A nanobody against a copper-binding protein, one step at a time

The nanobody covers a patch of the copper-binding protein made mostly of beta strands, with a short helix and a few loop residues alongside. The patch offers leucine, alanine and threonine side chains to rest against, exposed backbone for hydrogen bonding, and several negatively charged glutamates.

Target sequence: MNLKIATALVLSLSTAGIARAEITVSEAYARAAMPSAPTGAIYMVLHNDGPEDDRLLAAESEIAAKTMLHGSSESAGGVMKMTGHAQGVVIPAGGSHAFAQGGDHVMLMGLTRSLEQGATVSLVLTFEQAGEMRLEVPVDLER

Starting nanobody: EVQLVESGGGVVQPGGSLRLSCVASRIDNRPSPMAWYRQTPGNQRDWLATITRLGNTNYADSVKGRFTVSRDNAKNTVYLQMNSLRPEDTALYYCRDGKYNYWGQGTLVTVSS

In silico complex, binder last:
Amino acid sequence: MNLKIATALVLSLSTAGIARAEITVSEAYARAAMPSAPTGAIYMVLHNDGPEDDRLLAAESEIAAKTMLHGSSESAGGVMKMTGHAQGVVIPAGGSHAFAQGGDHVMLMGLTRSLEQGATVSLVLTFEQAGEMRLEVPVDLER
Amino acid sequence: EVQLVESGGGVVQPGGSLRLSCVASRIDNRPSPMAWYRQTPGNQRDWLATITRLGNTNYADSVKGRFTVSRDNAKNTVYLQMNSLRPEDTALYYCRDGKYNYWGQGTLVTVSS
């Protein structure tokens, strides 16, 4: 007498809604470009865990009169070399993009106060897919 | 949850100017970062400019110096001032709400030459 037990494992693939556009940030810090300058910079690593490329379109901080996305290697004509077309900063799907010294950075112009070691700077990022993100970025003058 | 209505498109000669408007209706009545895009037939939408809540701006190189984005938060309106228009600026222009990822229906700009 042969007993055949067929166990059907039903794996529910019901996803809980919209595909996730997700940016995370690591290694964020702010520093002054020079000790007495009214200019500072923010560096960070942006990680895109989502299924599609994303793009950083703008940044702002209340501590600065003006905030710019800037690369240190400009092509002829002042276009950011990394994008080739100044189409914002692309963060590839499943990948990351570094804002590092000597490369891309968030430039803070017209600082309303000095960047003191151990303080924090509020940074708001606008992404094409992920939308708006607010960060509190530590000042680290030793990095 | 957001409605965006672009207006101000039309036909203009090369070298001319147009001002586009984007009126937003938001459930929470809070301003958002806003962006302008344009699209020509057979191509993907091109980002042109972004304006943050505090008025910081960023521009694509193709329009920098010719286009200016601005906002009036009391009117829930974002503007795109387009100067020194060229035939290659002919496109359907969209505004986009960066927080809610909504698009308007677009307004057509034609620069005839």

The structures here are computer models, and every binding outcome is predicted from them rather than measured. Residues are numbered sequentially along each chain, without an antibody numbering scheme. All substitutions are in the nanobody, and each step is compared with the parent sequence, meaning the best design so far.

Step 1 combines Y59→A in CDR2 with R96→E in CDR3. Y59 has no steady partner, while R96 lies against target E128 and hydrogen bonds to its backbone. The variant is predicted to bind far more weakly, and its placement on the target is uncertain. Putting a negative charge beside a glutamate is a plausible cause, though the two substitutions are not separated.

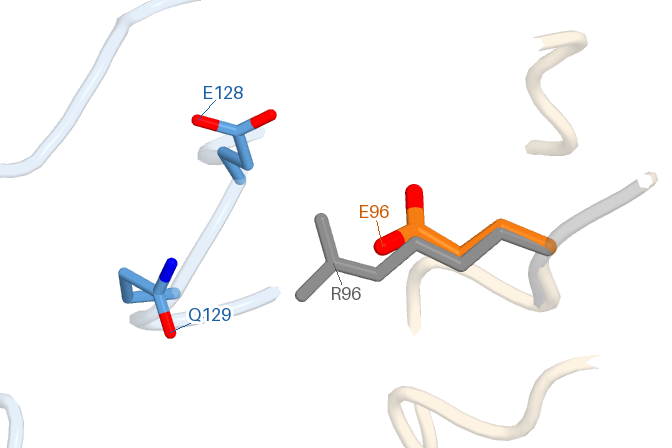
R96→E is laid onto the parent's pose near target E128 and Q129, with the old side chain gray, the new one orange and target residues blue. Dashes in these pictures mark polar contacts in a single prediction; the text counts only contacts that most of the models share.

Step 2 is N58→I, at a CDR2 asparagine that hydrogen bonds to the backbone of target L57. Much weaker binding is predicted. No reliable complex emerges, but isoleucine has no polar side-chain group, so loss of that bond is the likely reason.

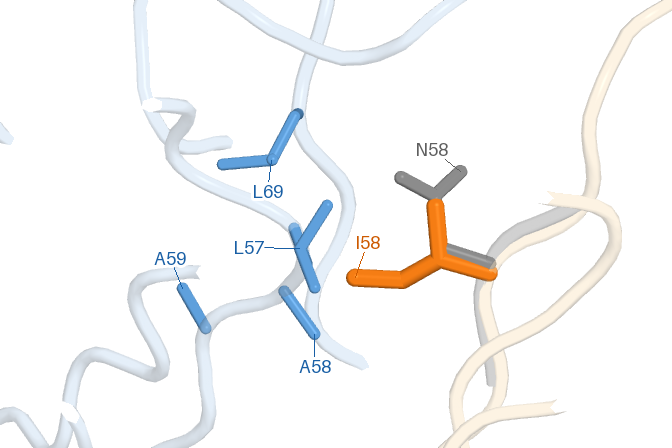
N58→I is overlaid on the parent's pose beside target L57, A58, A59 and L69.

Step 3 pairs N56→L with G98→A. N56 in CDR2 rests against target E60 and T67 and bonds to the T67 backbone, while G98 in CDR3 grazes target F127, G131 and E132. This pair is expected to bind far more weakly, with no dependable binding mode. Leucine cannot replace the asparagine's hydrogen bond, although the alanine may also contribute.

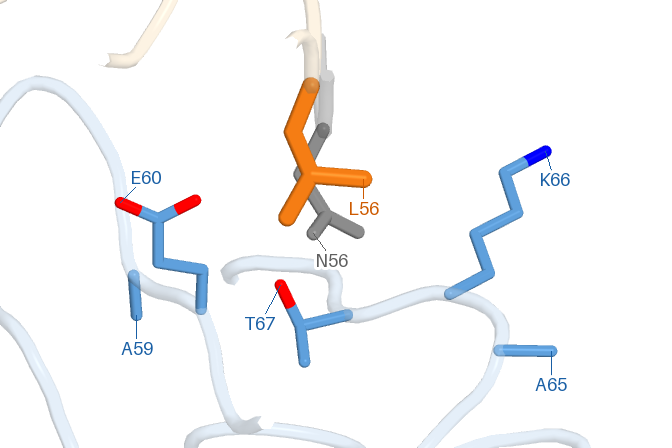
N56→L is shown with target A59, E60, A65, K66 and T67.

Step 4 makes T50→D in CDR2, where the threonine sits against target L57 and A58. Predicted binding weakens sharply. The model cannot settle on a complex, perhaps because a carboxylate is costly to strip of water next to these nonpolar side chains.

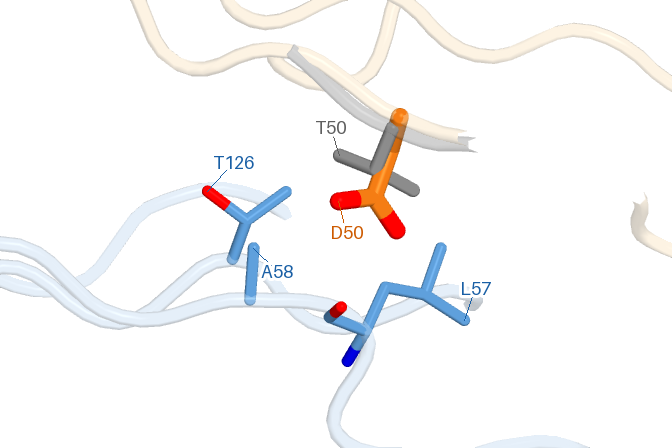
T50→D is superimposed on the parent's pose near target L57, A58 and T126.

Step 5 is G98→S, replacing the glycine that skims target F127, G131 and E132. The variant is predicted to bind more tightly and becomes the parent sequence. Serine itself only brushes target T126, G131 and E132, but contacts shift elsewhere. Nanobody N58 gains a hydrogen bond to the backbone of target H85, nanobody A60 forms a backbone-to-backbone bond with target A86, and nanobody K99 makes a salt bridge with target E132. Nanobody Y37 and T50 lose their packing against target E128 and A58, respectively. The benefit may therefore come from a small resettling of the interface.

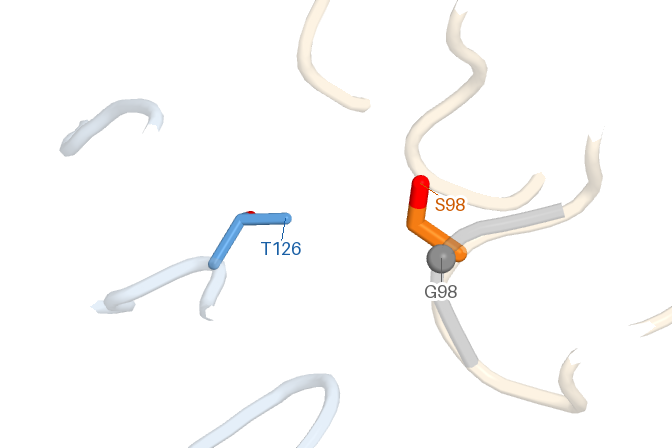
G98→S is shown beside target T126.

Step 6 tries R96→L, removing the arginine that bonds to the backbone of target E128. The prediction is far weaker binding, with no trustworthy placement. Neither leucine nor the earlier glutamate can donate that side-chain hydrogen bond, which suggests that losing arginine is costly even without added charge repulsion.

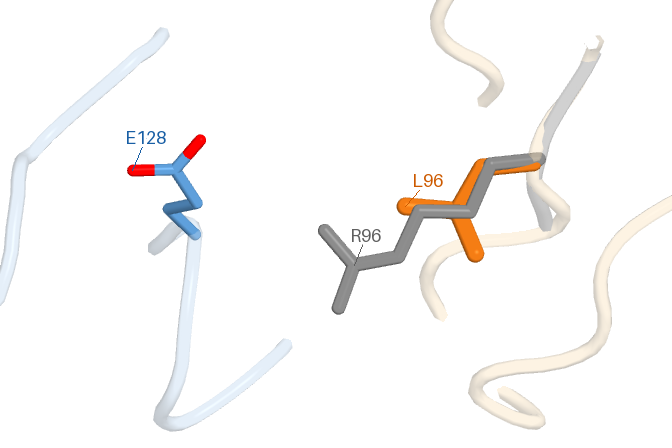
R96→L is laid onto the parent's pose next to target E128.

Step 7 is K99→R in CDR3, where the lysine lies against target E132 and forms a salt bridge with it. This variant is modelled to bind much more weakly, and its pose is unresolved. The positive charge is retained, so the known contacts do not explain the result.

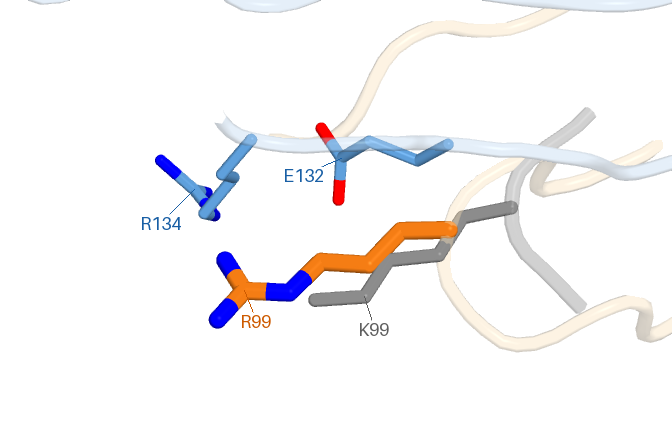
K99→R is shown with target E132 and R134.

Step 8 introduces R53→S in CDR2. R53 has a backbone hydrogen bond to target E60 and a salt bridge with target E132. Binding is predicted to be far weaker, and no convincing complex forms. Serine keeps the backbone but lacks the reach and charge of arginine, which probably suit this acidic area.

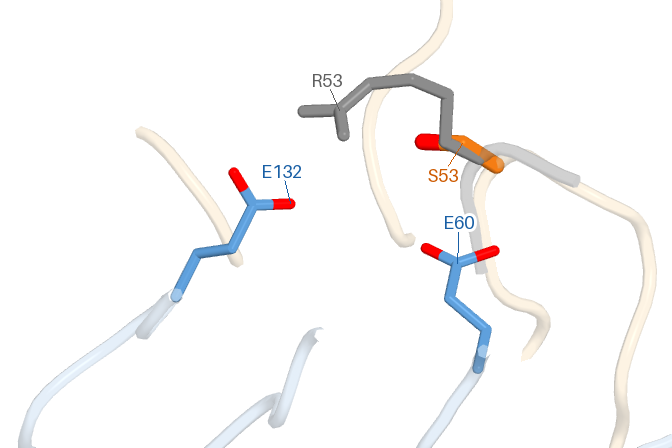
R53→S is shown with target E60 and E132.

Step 9 combines P33→A in CDR1 with Y59→S. The proline rests against target T126 and E132, and the tyrosine now lightly contacts target A86 and Q87. The pair is predicted to bind more tightly, and both substitutions carry forward. A33 keeps the packing and adds a backbone hydrogen bond to target E132, while S59 has no steady contact. The backbone bond from nanobody A60 and the salt bridge from nanobody K99 disappear. Alanine has the backbone NH that proline lacks, an appealing explanation, though a contribution from S59 cannot be excluded.

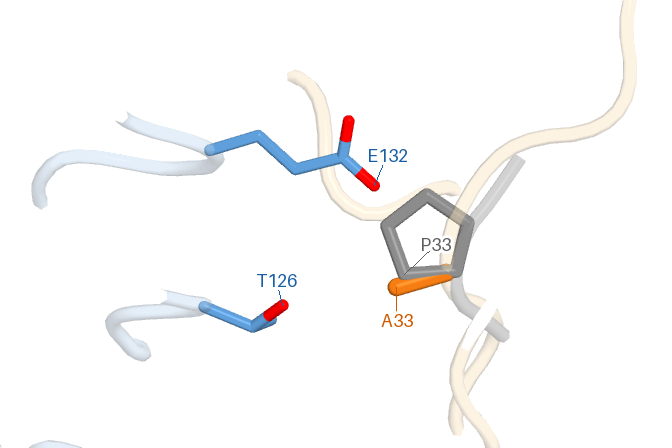
P33→A is shown with target T126 and E132.

Step 10 makes R53→I and S98→D. In this parent, R53 only grazes target E60, and S98 brushes target T126, G131 and E132. Far weaker binding is computed, without a credible pose. The aspartate may be repelled by target E132, and isoleucine may suit its acidic surroundings poorly. Either could account for the loss.

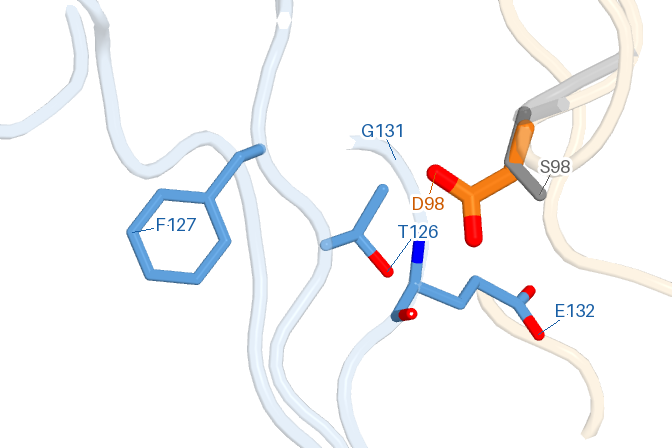
S98→D is overlaid on the parent's pose near target T126, F127, G131 and E132.

Step 11 is L54→Y in CDR2. The leucine lies against target E60 and E62 and bonds to E60 through its backbone. The variant is predicted to bind much more weakly. Tyrosine makes the same contacts, so they leave the drop unexplained.

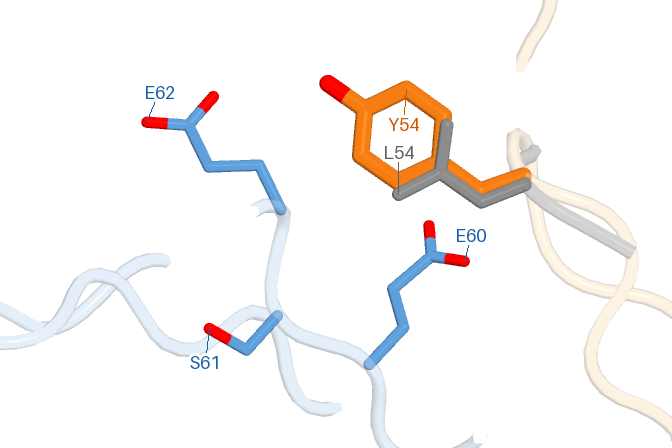
L54→Y is shown with target E60, S61 and E62.

Step 12 pairs R53→Q with Y100→G. R53 has its glancing contact with target E60, and Y100 in CDR3 has no steady partner. Predicted binding is essentially unchanged, so the parent sequence stays. Q53 makes a backbone hydrogen bond to target E60, and nanobody N56 gains a bond to the same glutamate. A long, neutral, polar residue thus seems acceptable at 53, at least alongside G100.

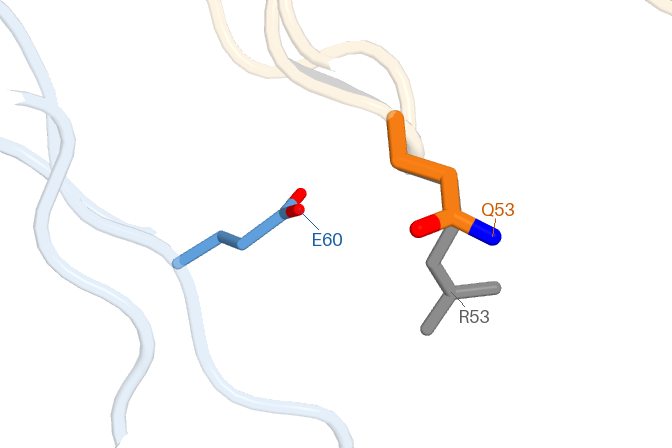
R53→Q is shown beside target E60.

Step 13 combines T50→N with R53→M. T50 is in light contact with target L57, A58 and T126, as R53 is with target E60. The model predicts much weaker binding and gives no dependable arrangement. Asparagine, like aspartate, may be too polar for position 50, while methionine removes the polar tip at 53. Their effects cannot be told apart.

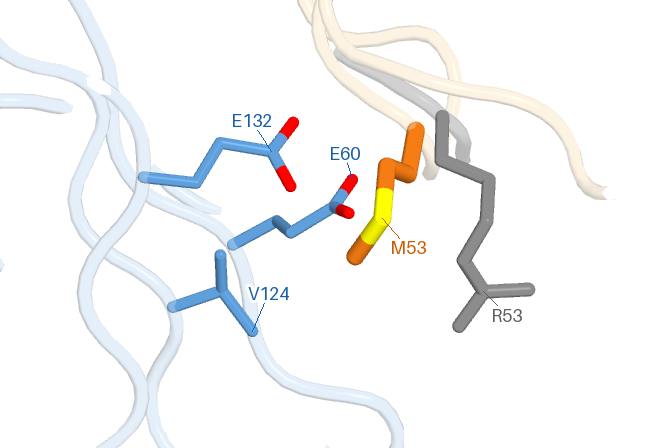
R53→M is superimposed on the parent's pose near target E60, V124 and E132.

Step 14 makes G55→R in CDR2 and S98→F. G55 skims target E60, and S98 skims target T126, G131 and E132. Tighter binding is predicted, and both substitutions enter the parent sequence. R55 still only grazes target E60, whereas F98 settles against target L57 and T126. The ring probably covers nonpolar surface that serine cannot reach, although the added positive charge near the glutamates may also help.

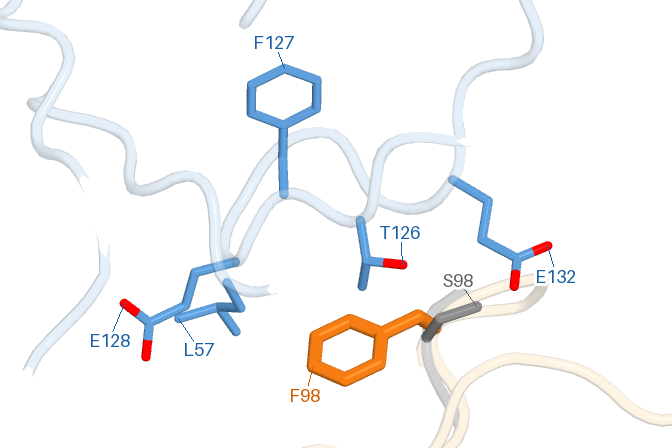
S98→F is shown with target L57, T126, F127, E128 and E132.

Step 15 pairs A33→P with K99→R. A33 contacts target T126 and E132 and has its backbone bond to E132, which K99 only brushes. This variant is expected to bind more weakly. Proline keeps the packing but loses the hydrogen bond, while R99 forms a salt bridge with target E132 and nanobody F98 gains contact with target E128. The result fits a useful backbone NH at 33, but K99→R is also unfavorable alone in step 7, so proline cannot take all the blame.

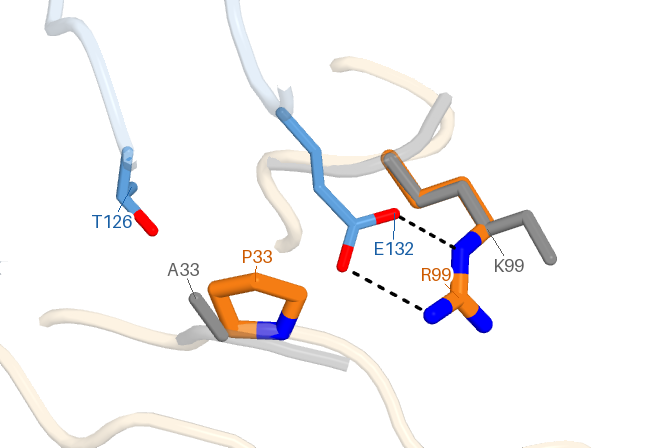
A33→P and K99→R are shown with target T126 and E132.

Step 16 applies R53→S to the current parent, where R53 forms a salt bridge with target E62 and sits near the like charge of target R134. Binding is predicted to weaken, though less severely than in step 8. Serine retains only a glancing contact with target E60. Losing the salt bridge apparently outweighs any relief from repulsion.

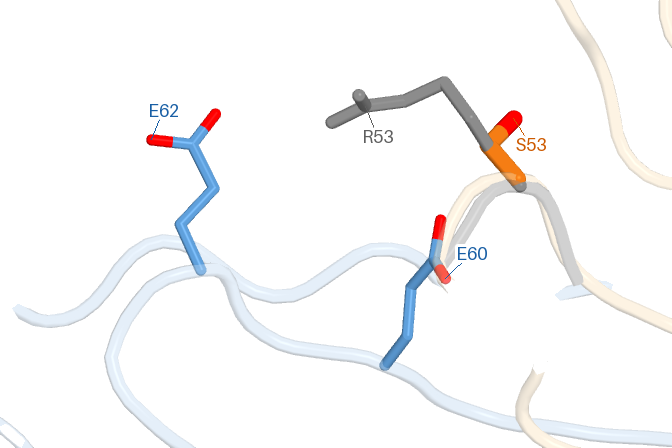
R53→S is shown with target E60 and E62.

Step 17 combines S32→I in CDR1 with T50→Y. S32 grazes target E132, and T50 rests against target L57. The pair is predicted to bind far more weakly and cannot be placed with confidence. Tyrosine may be too large for the space threonine occupies, though the isoleucine is not tested alone.

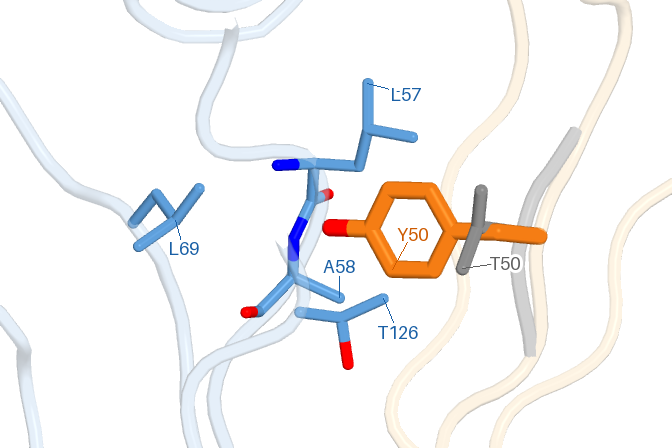
T50→Y is laid onto the parent's pose near target L57, A58, L69 and T126.

The best design overall comes from step 14 and carries P33→A, G55→R, Y59→S and G98→F, the last by way of serine. It is predicted to bind far more tightly than the starting nanobody, with moderate confidence in the modelled interface.

Final nanobody: EVQLVESGGGVVQPGGSLRLSCVASRIDNRPSAMAWYRQTPGNQRDWLATITRLRNTNSADSVKGRFTVSRDNAKNTVYLQMNSLRPEDTALYYCRDFKYNYWGQGTLVTVSS

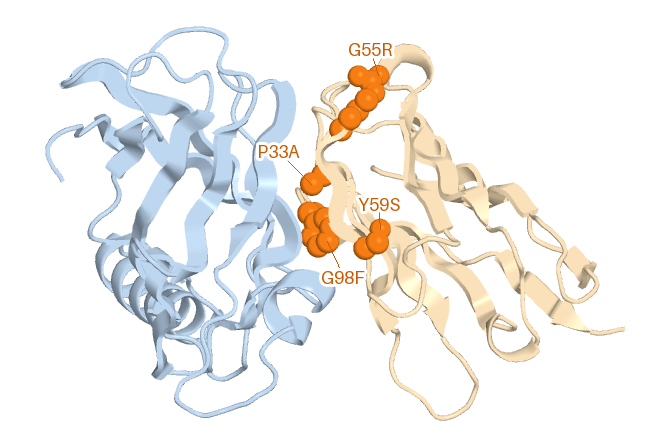
The whole final complex is shown with the target pale blue, the nanobody pale orange and the side chains that differ from the start as orange spheres.

The predictions favor a binder that hydrogen bonds to this target's exposed backbone. Nanobody N56 bonds to target T67, N58 to target L57 and H85, and R96 to target E128, so these positions are best kept as polar side chains with the same reach. Nanobody T52 and L54 hold target E60. In the framework, Y37 bonds to target E128, W47 covers target L57 and Q87, and D61 meets target A86, though these three and T52 are never varied.

Around target L57 and T126, the favored binder has a compact threonine at 50, an aromatic ring at 98 and a small residue with a free backbone NH at 33, with the latter two preferences inferred from paired substitutions. Position 53 appears to suit a long polar side chain, arginine or possibly glutamine. The predictions argue against aliphatic replacements at 58 and 96, aspartate at 50, serine at 53, tyrosine at 54 and arginine at 99. More tentatively, they also disfavor leucine at 56, bulk at 50, and acidic residues at 96 or 98, where the binder faces the target's glutamates.